# Nanobody substitutions against a desulfoferrodoxin domain protein

The target is the desulfoferrodoxin ferrous iron-binding domain-containing protein of Candidatus Portnoybacteria.

Target sequence: MLISFPENPEKLTAFEKMHIPAVWLLGSQIKVTVGEKPHLMMPNHFIEWIELYDGEECLARVELRPQQKAEFIVDIGGRVGYFKARALCSQHGLWQSGWR

Starting nanobody, numbered sequentially: QVQLVESGGGLVQAGGSLRLSCAVSGRLSSTYAVGWFRQAPGKEREFVATIKWSSGITLYADSVKGRFTISRDTAKNMVFLQMNSLKIEDTALYYCAVDSLSGGALYSSARYYDYWGQGTQVTVSS

Co-folded model of the target and the binder:
């Protein structure tokens, strides 16, 4: 399974904005959304799961169903790390964020 | 092997609060996470919240964030679910569950949890 990355990280296409996870550092919390623009969550086309990483360590895996929002929050307390997220679209494959 | 006993369920009016407790016993050194799930009649079991035993990092279902708080007391081997601003749709049988097998991430899917309690009923009335 190929991992998709933005062609130009500073100027995402509309398609990329819907698939590339967005990682937001909000004090003690990390919010992950897929994507910066909300992805469809329909029975035949939805985000199946989202993973949050700190380096190579998977901190959380959220498995989703149609009709759920493709987002979650982890409260990390005072943890300092180097975060990224991955998301799997049922039709358009695996997408990965940049590091935060 | 790990054993789980839930308590604290009951009948409460909408807008009220309850605190659920989960007593965790057995081989705690293999415990990675303790979570809460719930099941309303005629519905599938639903993720509520989970906490990493070692670090206290938490993950919440969207439907309960801001209203529910999961916490742990490692000295007493207890996990708690503080439920505030309760709604009628929170009515369910609430289960405590342990992930002892899957290597340390917090999971929203019940399939990663290998030990389960018997459940405690929460009923929210108008």
């Amino acid at each position: 399974m190929l991992i998709s990355f933005p062609e130009n990280p500073e100027k995402l296409t509309a398609f990329e904005k819907m698939h590339i996870p967005a990682v937001w550092l909000l004090g003690s919390q990390i919010k992950v959304t897929v994507g910066e623009k909300p992805h469809l969550m329909m029975p035949n086309h939805f985000i199946e799961w989202i993973e949050l990483y700190d380096g190579e360590e998977c901190l959380a895996r959220v498995e989703l169903r149609p009709q759920q929002k493709a987002e979650f929050i982890v409260d990390i307390g005072g943890r300092v790390g180097y975060f990224k997220a991955r998301a799997l679209c049922s039709q358009h494959g695996l997408w990965q964020s940049g590091w935060r | 092997q790990v054993q789980l006993v839930e308590s604290g369920g009951g009948l409460v009016q909408a807008g009220g609060s309850l605190r659920l407790s989960c007593a965790v016993s057995g081989r705690l050194s293999s415990t990675y996470a303790v979570g809460w799930f719930r099941q309303a009649p005629g519905k599938e079991r639903e993720f509520v919240a989970t906490i990493k035993w070692s670090s206290g990092i938490t993950l919440y279902a969207d439907s309960v964030k801001g209203r529910f708080t999961i916490s742990r007391d490692t000295a007493k081997n207890m996990v708690f679910l503080q439920m505030n601003s309760l709604k009628i749709e929170d009515t369910a049988l609430y289960y405590c569950a342990v992930d002892s097998l899957s290597g340390g991430a917090l999971y929203s899917s019940a399939r990663y949890y290998d030990y389960w309690g018997q459940g405690t009923q929460v009923t929210v009335s108008s």

Every structure and binding verdict here comes from computation rather than measurement.

## 1. L106P, S108Y and R111E

In the binder's CDR3 loop, L106 forms backbone hydrogen bonds with target L59 and R61, S108 bonds to the backbone of target R61 and E63, and R111 makes a salt bridge with E63. Replacing all three is predicted to be very harmful, and no reliable complex emerges. Proline cannot donate a backbone hydrogen bond, although its share of the damage is unknown.

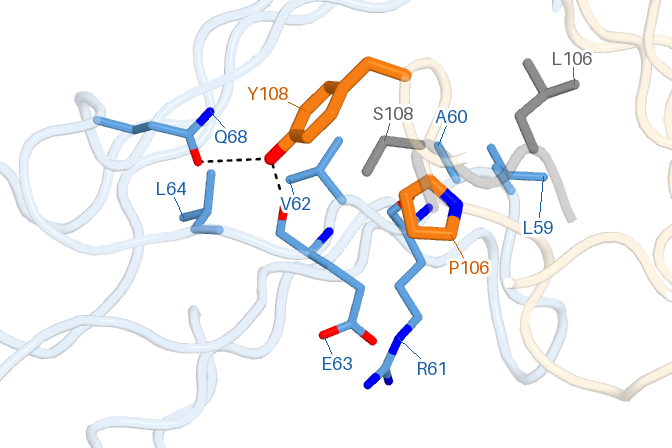
S108Y and L106P beside target L59 to E63, with old side chains gray, new ones orange and target residues blue. In every panel, a dashed line is a polar contact in that particular model; some don't hold up in repeat predictions, and the text doesn't count them.

## 2. R111H

Binder R111 pairs with target E63 while lying near the similarly charged target R61. Histidine here is predicted to be harmful. It only grazes E63, suggesting that the salt bridge is worth more than any relief from repulsion.

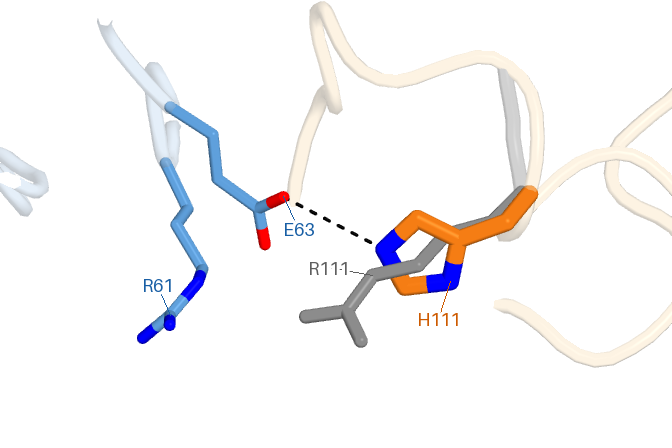
R111H with target R61 and E63.

## 3. I57P, L59I and L106I

In CDR2, binder I57 rests against target I76 and R79, and binder L59 against target V62 and F72. In CDR3, L106 covers target A60. The prediction for this step is severely harmful, with no dependable binding position. Proline and β-branched isoleucine may both hinder the backbone's fit, but their effects cannot be separated.

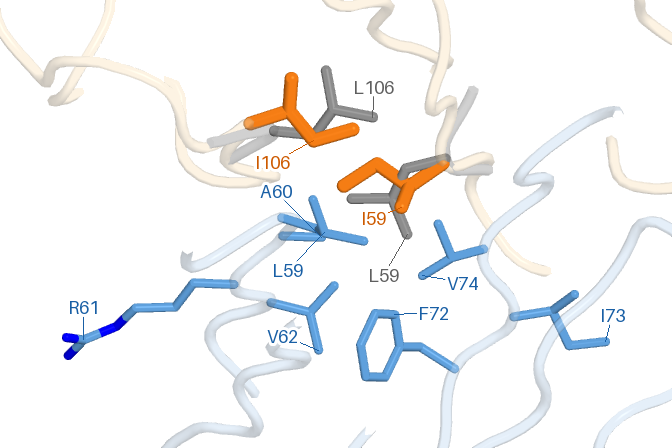
L59I and L106I near target A60, V62 and F72.

## 4. R111M

Methionine keeps much of binder R111's length without the charge that pairs with target E63. The substitution is predicted to be harmful. M111 hardly reaches E63, and binder S109 loses its hydrogen bond to that residue. Length alone apparently cannot replace the charge.

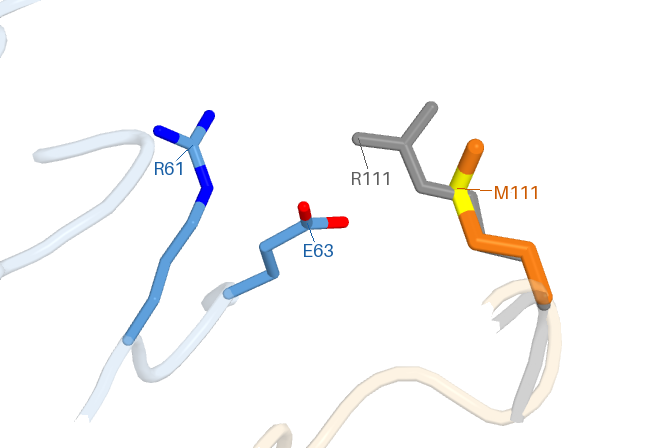
R111M with target R61 and E63.

## 5. L106Y, Y107D and S108Y

Binder L106 and S108 pair with the target's backbone, while Y107 lies against target R61. Changing this whole stretch is predicted to be highly harmful, and the binder's placement becomes uncertain. Two new rings might crowd the target strand, though no single substitution can be blamed.

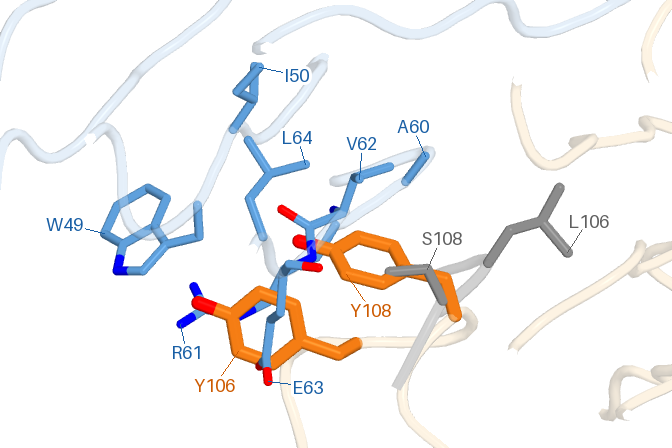
L106Y and S108Y, overlaid on the earlier pose, near target A60 to L64.

## 6. I57R

Arginine replaces binder I57, which touches target I76 and R79. This change alone is predicted to be very harmful. No trustworthy complex remains to inspect, but a positive charge plausibly suits neither hydrophobic I76 nor positive R79.

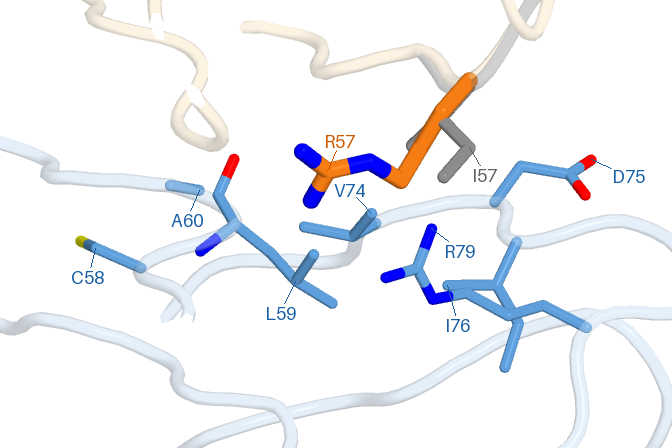
I57R, overlaid on the earlier pose, near target I76 and R79.

## 7. S108L

Binder S108, which touches target V62 and bonds to the backbone on either side of it, becomes leucine. The predicted effect is strongly harmful, leaving no convincing binding arrangement. Leucine probably adds bulk where a hydrogen-bonding side chain is needed.

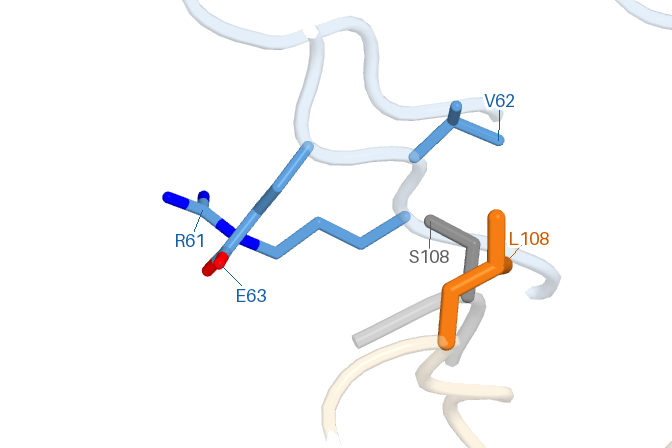
S108L beside target R61, V62 and E63.

## 8. T58S

This step removes a methyl group from binder T58, whose backbone pairs with target D75. It is predicted to be helpful, and the variant becomes the running best.

The D75 bond persists. Binder Y60 gains a backbone hydrogen bond with target I73, and binder L59 and D62 now touch target A60 and E71, respectively, although binder S109 loses its bond to target E63. Removing the branch may let the segment settle against the target.

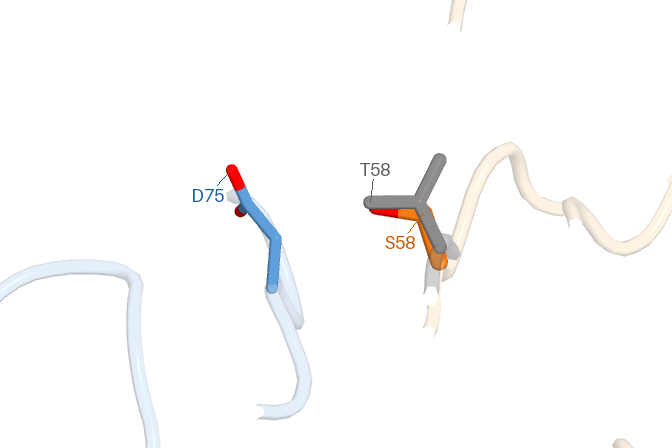
T58S beside target D75.

## 9. L106R

Binder L106, lying over target A60 and bonded to the flanking backbone, becomes arginine. Against the new running best, this is predicted to be very harmful, and the binder cannot be placed reliably. A long, charged side chain likely fits this small nonpolar patch poorly.

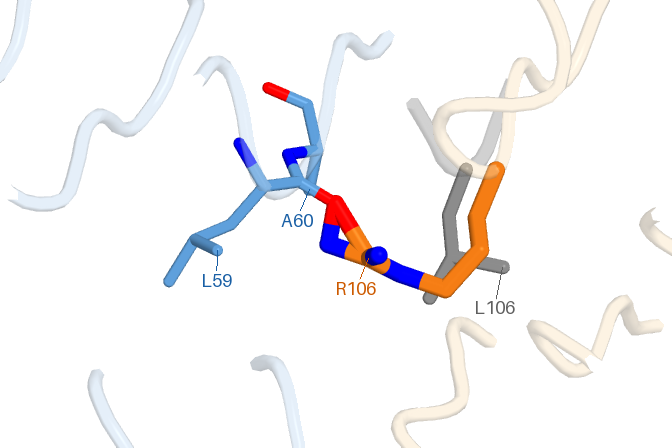
L106R with target L59 and A60.

## 10. S108N

Asparagine replaces binder S108 opposite target R61, V62 and E63. Predicted to be helpful, it joins T58S in the running best.

N108 keeps the V62 contact and the hydrogen bond to E63's backbone. However, the backbone bond with R61 disappears, as do the contacts gained in step 8, so the contacts do not explain the improvement. The contrast with similarly sized leucine suggests that polarity matters here.

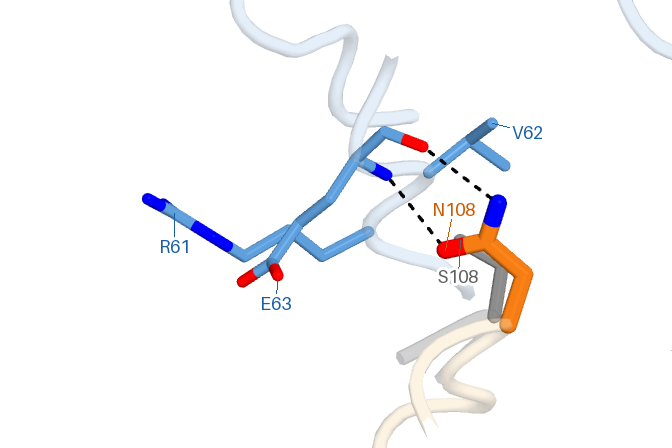
S108N beside target R61, V62 and E63.

## 11. K52R, D99N and A105V

In CDR2, binder K52 forms a salt bridge with target E57. In CDR3, A105 touches target C58, and D99 has no lasting target contact. Together the substitutions are predicted to be helpful, and all three are carried forward.

R52 keeps the bridge and adds a hydrogen bond to C58's backbone, despite lying near positive target R79. V105 reaches target A60 as well as C58, while N99 still has no steady partner on the target. Binder D62 also ceases to lie near negative target E71. Added bonding and packing could explain the gain, but no substitution is tested alone.

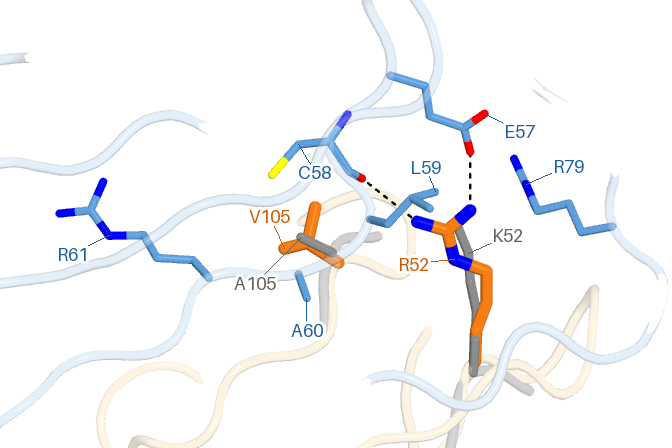
A105V and K52R near target E57, C58, A60 and R79.

## 12. R52Y, Y107F and R111L

Binder R52 and R111 form salt bridges with target E57 and E63, and Y107 leans on target R61. This combination is predicted to be severely harmful. Neither Y52 nor L111 holds a target contact, whereas F107 stays against R61, and binder I57 shifts from target L59 to R79. Losing both bridges is the likeliest cause.

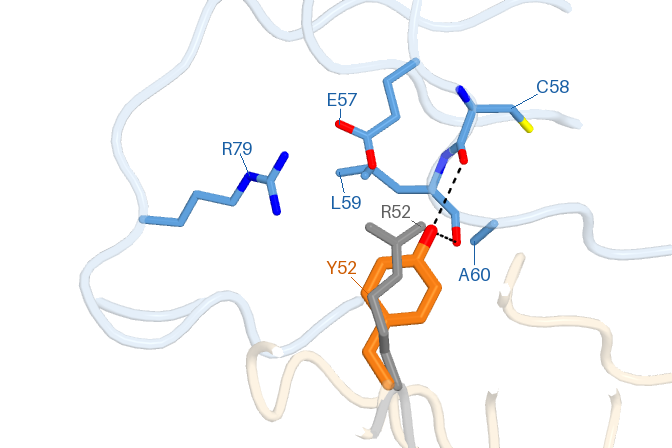
R52Y near target E57, C58 and R79.

## 13. Y107W

Tryptophan enlarges the ring that binder Y107 presents to target R61. The exchange is predicted to be harmful. W107 still lies against R61, so the contacts offer no clear explanation, though the larger ring may fit less comfortably.

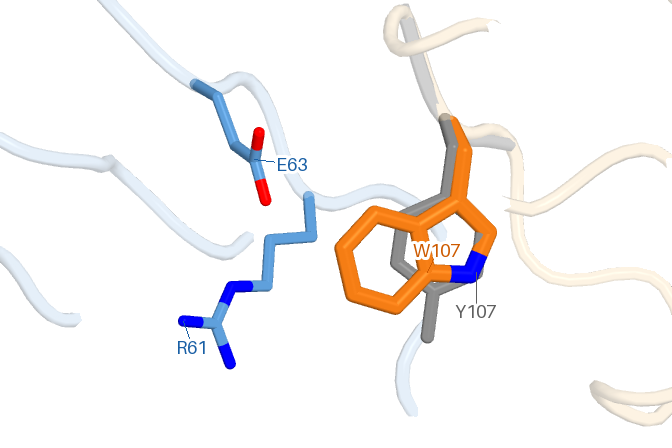
Y107W with target R61 and E63.

## 14. I57Y, L106Y and S109K

In the running best, binder I57 touches target L59 and I76, L106 covers target A60, and S109 only brushes target E63. These substitutions are predicted to be very harmful together, yielding no credible complex. Tyrosines may be too bulky for the two aliphatic positions, although neither is isolated.

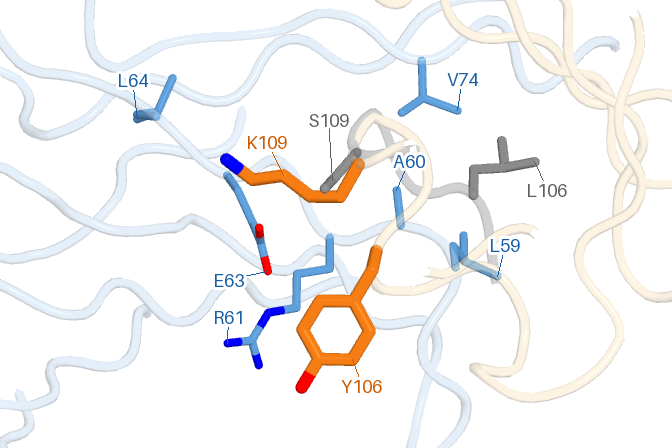
L106Y and S109K, overlaid on the earlier pose, near target A60 and E63.

## 15. S109R

Binder S109, in marginal contact with target E63, becomes arginine. The change is predicted to be harmless but brings no gain, so the running best keeps serine. R109 lies against E63 and forms a salt bridge with it, yet also approaches target R65. Attraction and repulsion may cancel.

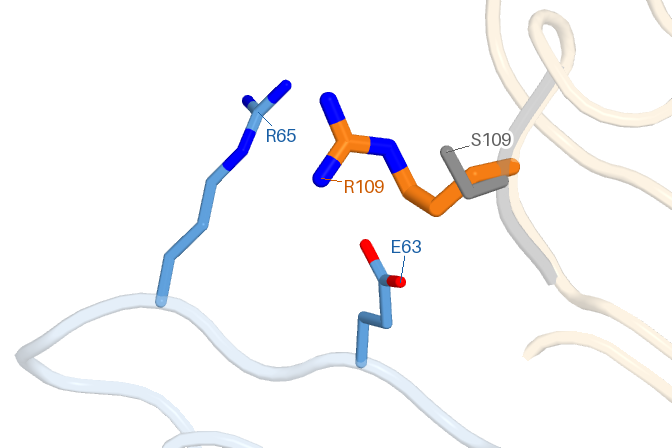
S109R with target E63 and R65.

## 16. R52Y, N108S and S109L

Binder R52 engages target E57 and C58, N108 meets target V62 and E63, and S109 skims E63. Replacing them is predicted to be highly harmful, and the binding geometry is left unresolved. Serine at 108 supports a complex in earlier designs, so suspicion falls more on the other substitutions or on the combination.

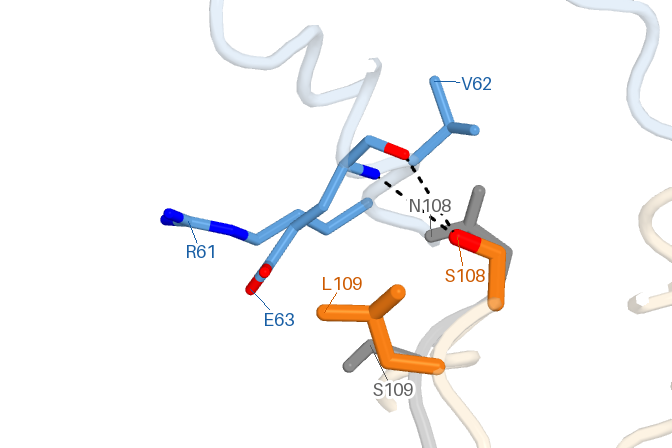
N108S and S109L beside target R61, V62 and E63.

## What the predictions favor

The best design carries T58S, S108N, K52R, D99N and A105V. It has a confidently modelled interface and is predicted to bind far better than the starting nanobody.

Final sequence: QVQLVESGGGLVQAGGSLRLSCAVSGRLSSTYAVGWFRQAPGKEREFVATIRWSSGISLYADSVKGRFTISRDTAKNMVFLQMNSLKIEDTALYYCAVNSLSGGVLYNSARYYDYWGQGTQVTVSS

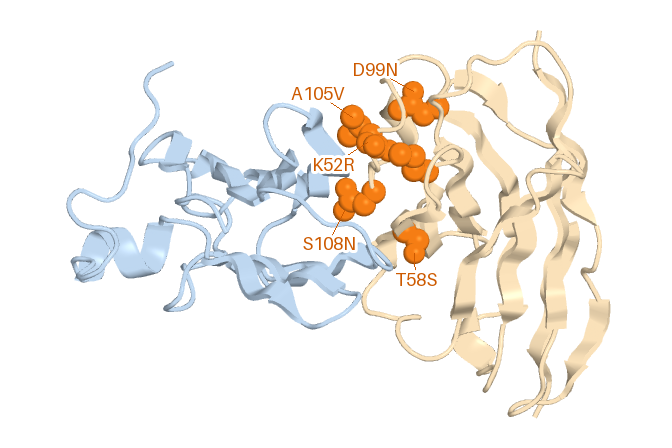
The final complex, with the target pale blue, the binder pale orange and side chains that differ from the start as orange spheres.

The predictions favor a binder that pairs with the backbone of the target's strands, through binder L106 at target L59 and R61 and binder S58 at target D75. Moderately sized nonpolar side chains supply the packing: binder I57, L59, V105 and L106. At binder position 58, serine is preferred to threonine, and at 107, tyrosine to tryptophan. Position 108 favors a compact polar residue, with asparagine the best of those tried.

Complementary charges complete the interface, with binder R52 meeting target E57 and binder R111 meeting target E63. Binder E44 also pairs with target R65, and binder Y112 bonds to E63, though neither is varied.

The predictions argue against arginine at binder positions 57 and 106, leucine at 108, and losing the charge at 111. Proline or tyrosine at 57 or 106, and tyrosine at 52 or 108, are suspect too, but appear only in combinations. An extra salt bridge from binder position 109, close to a like charge on the target, offers no predicted advantage.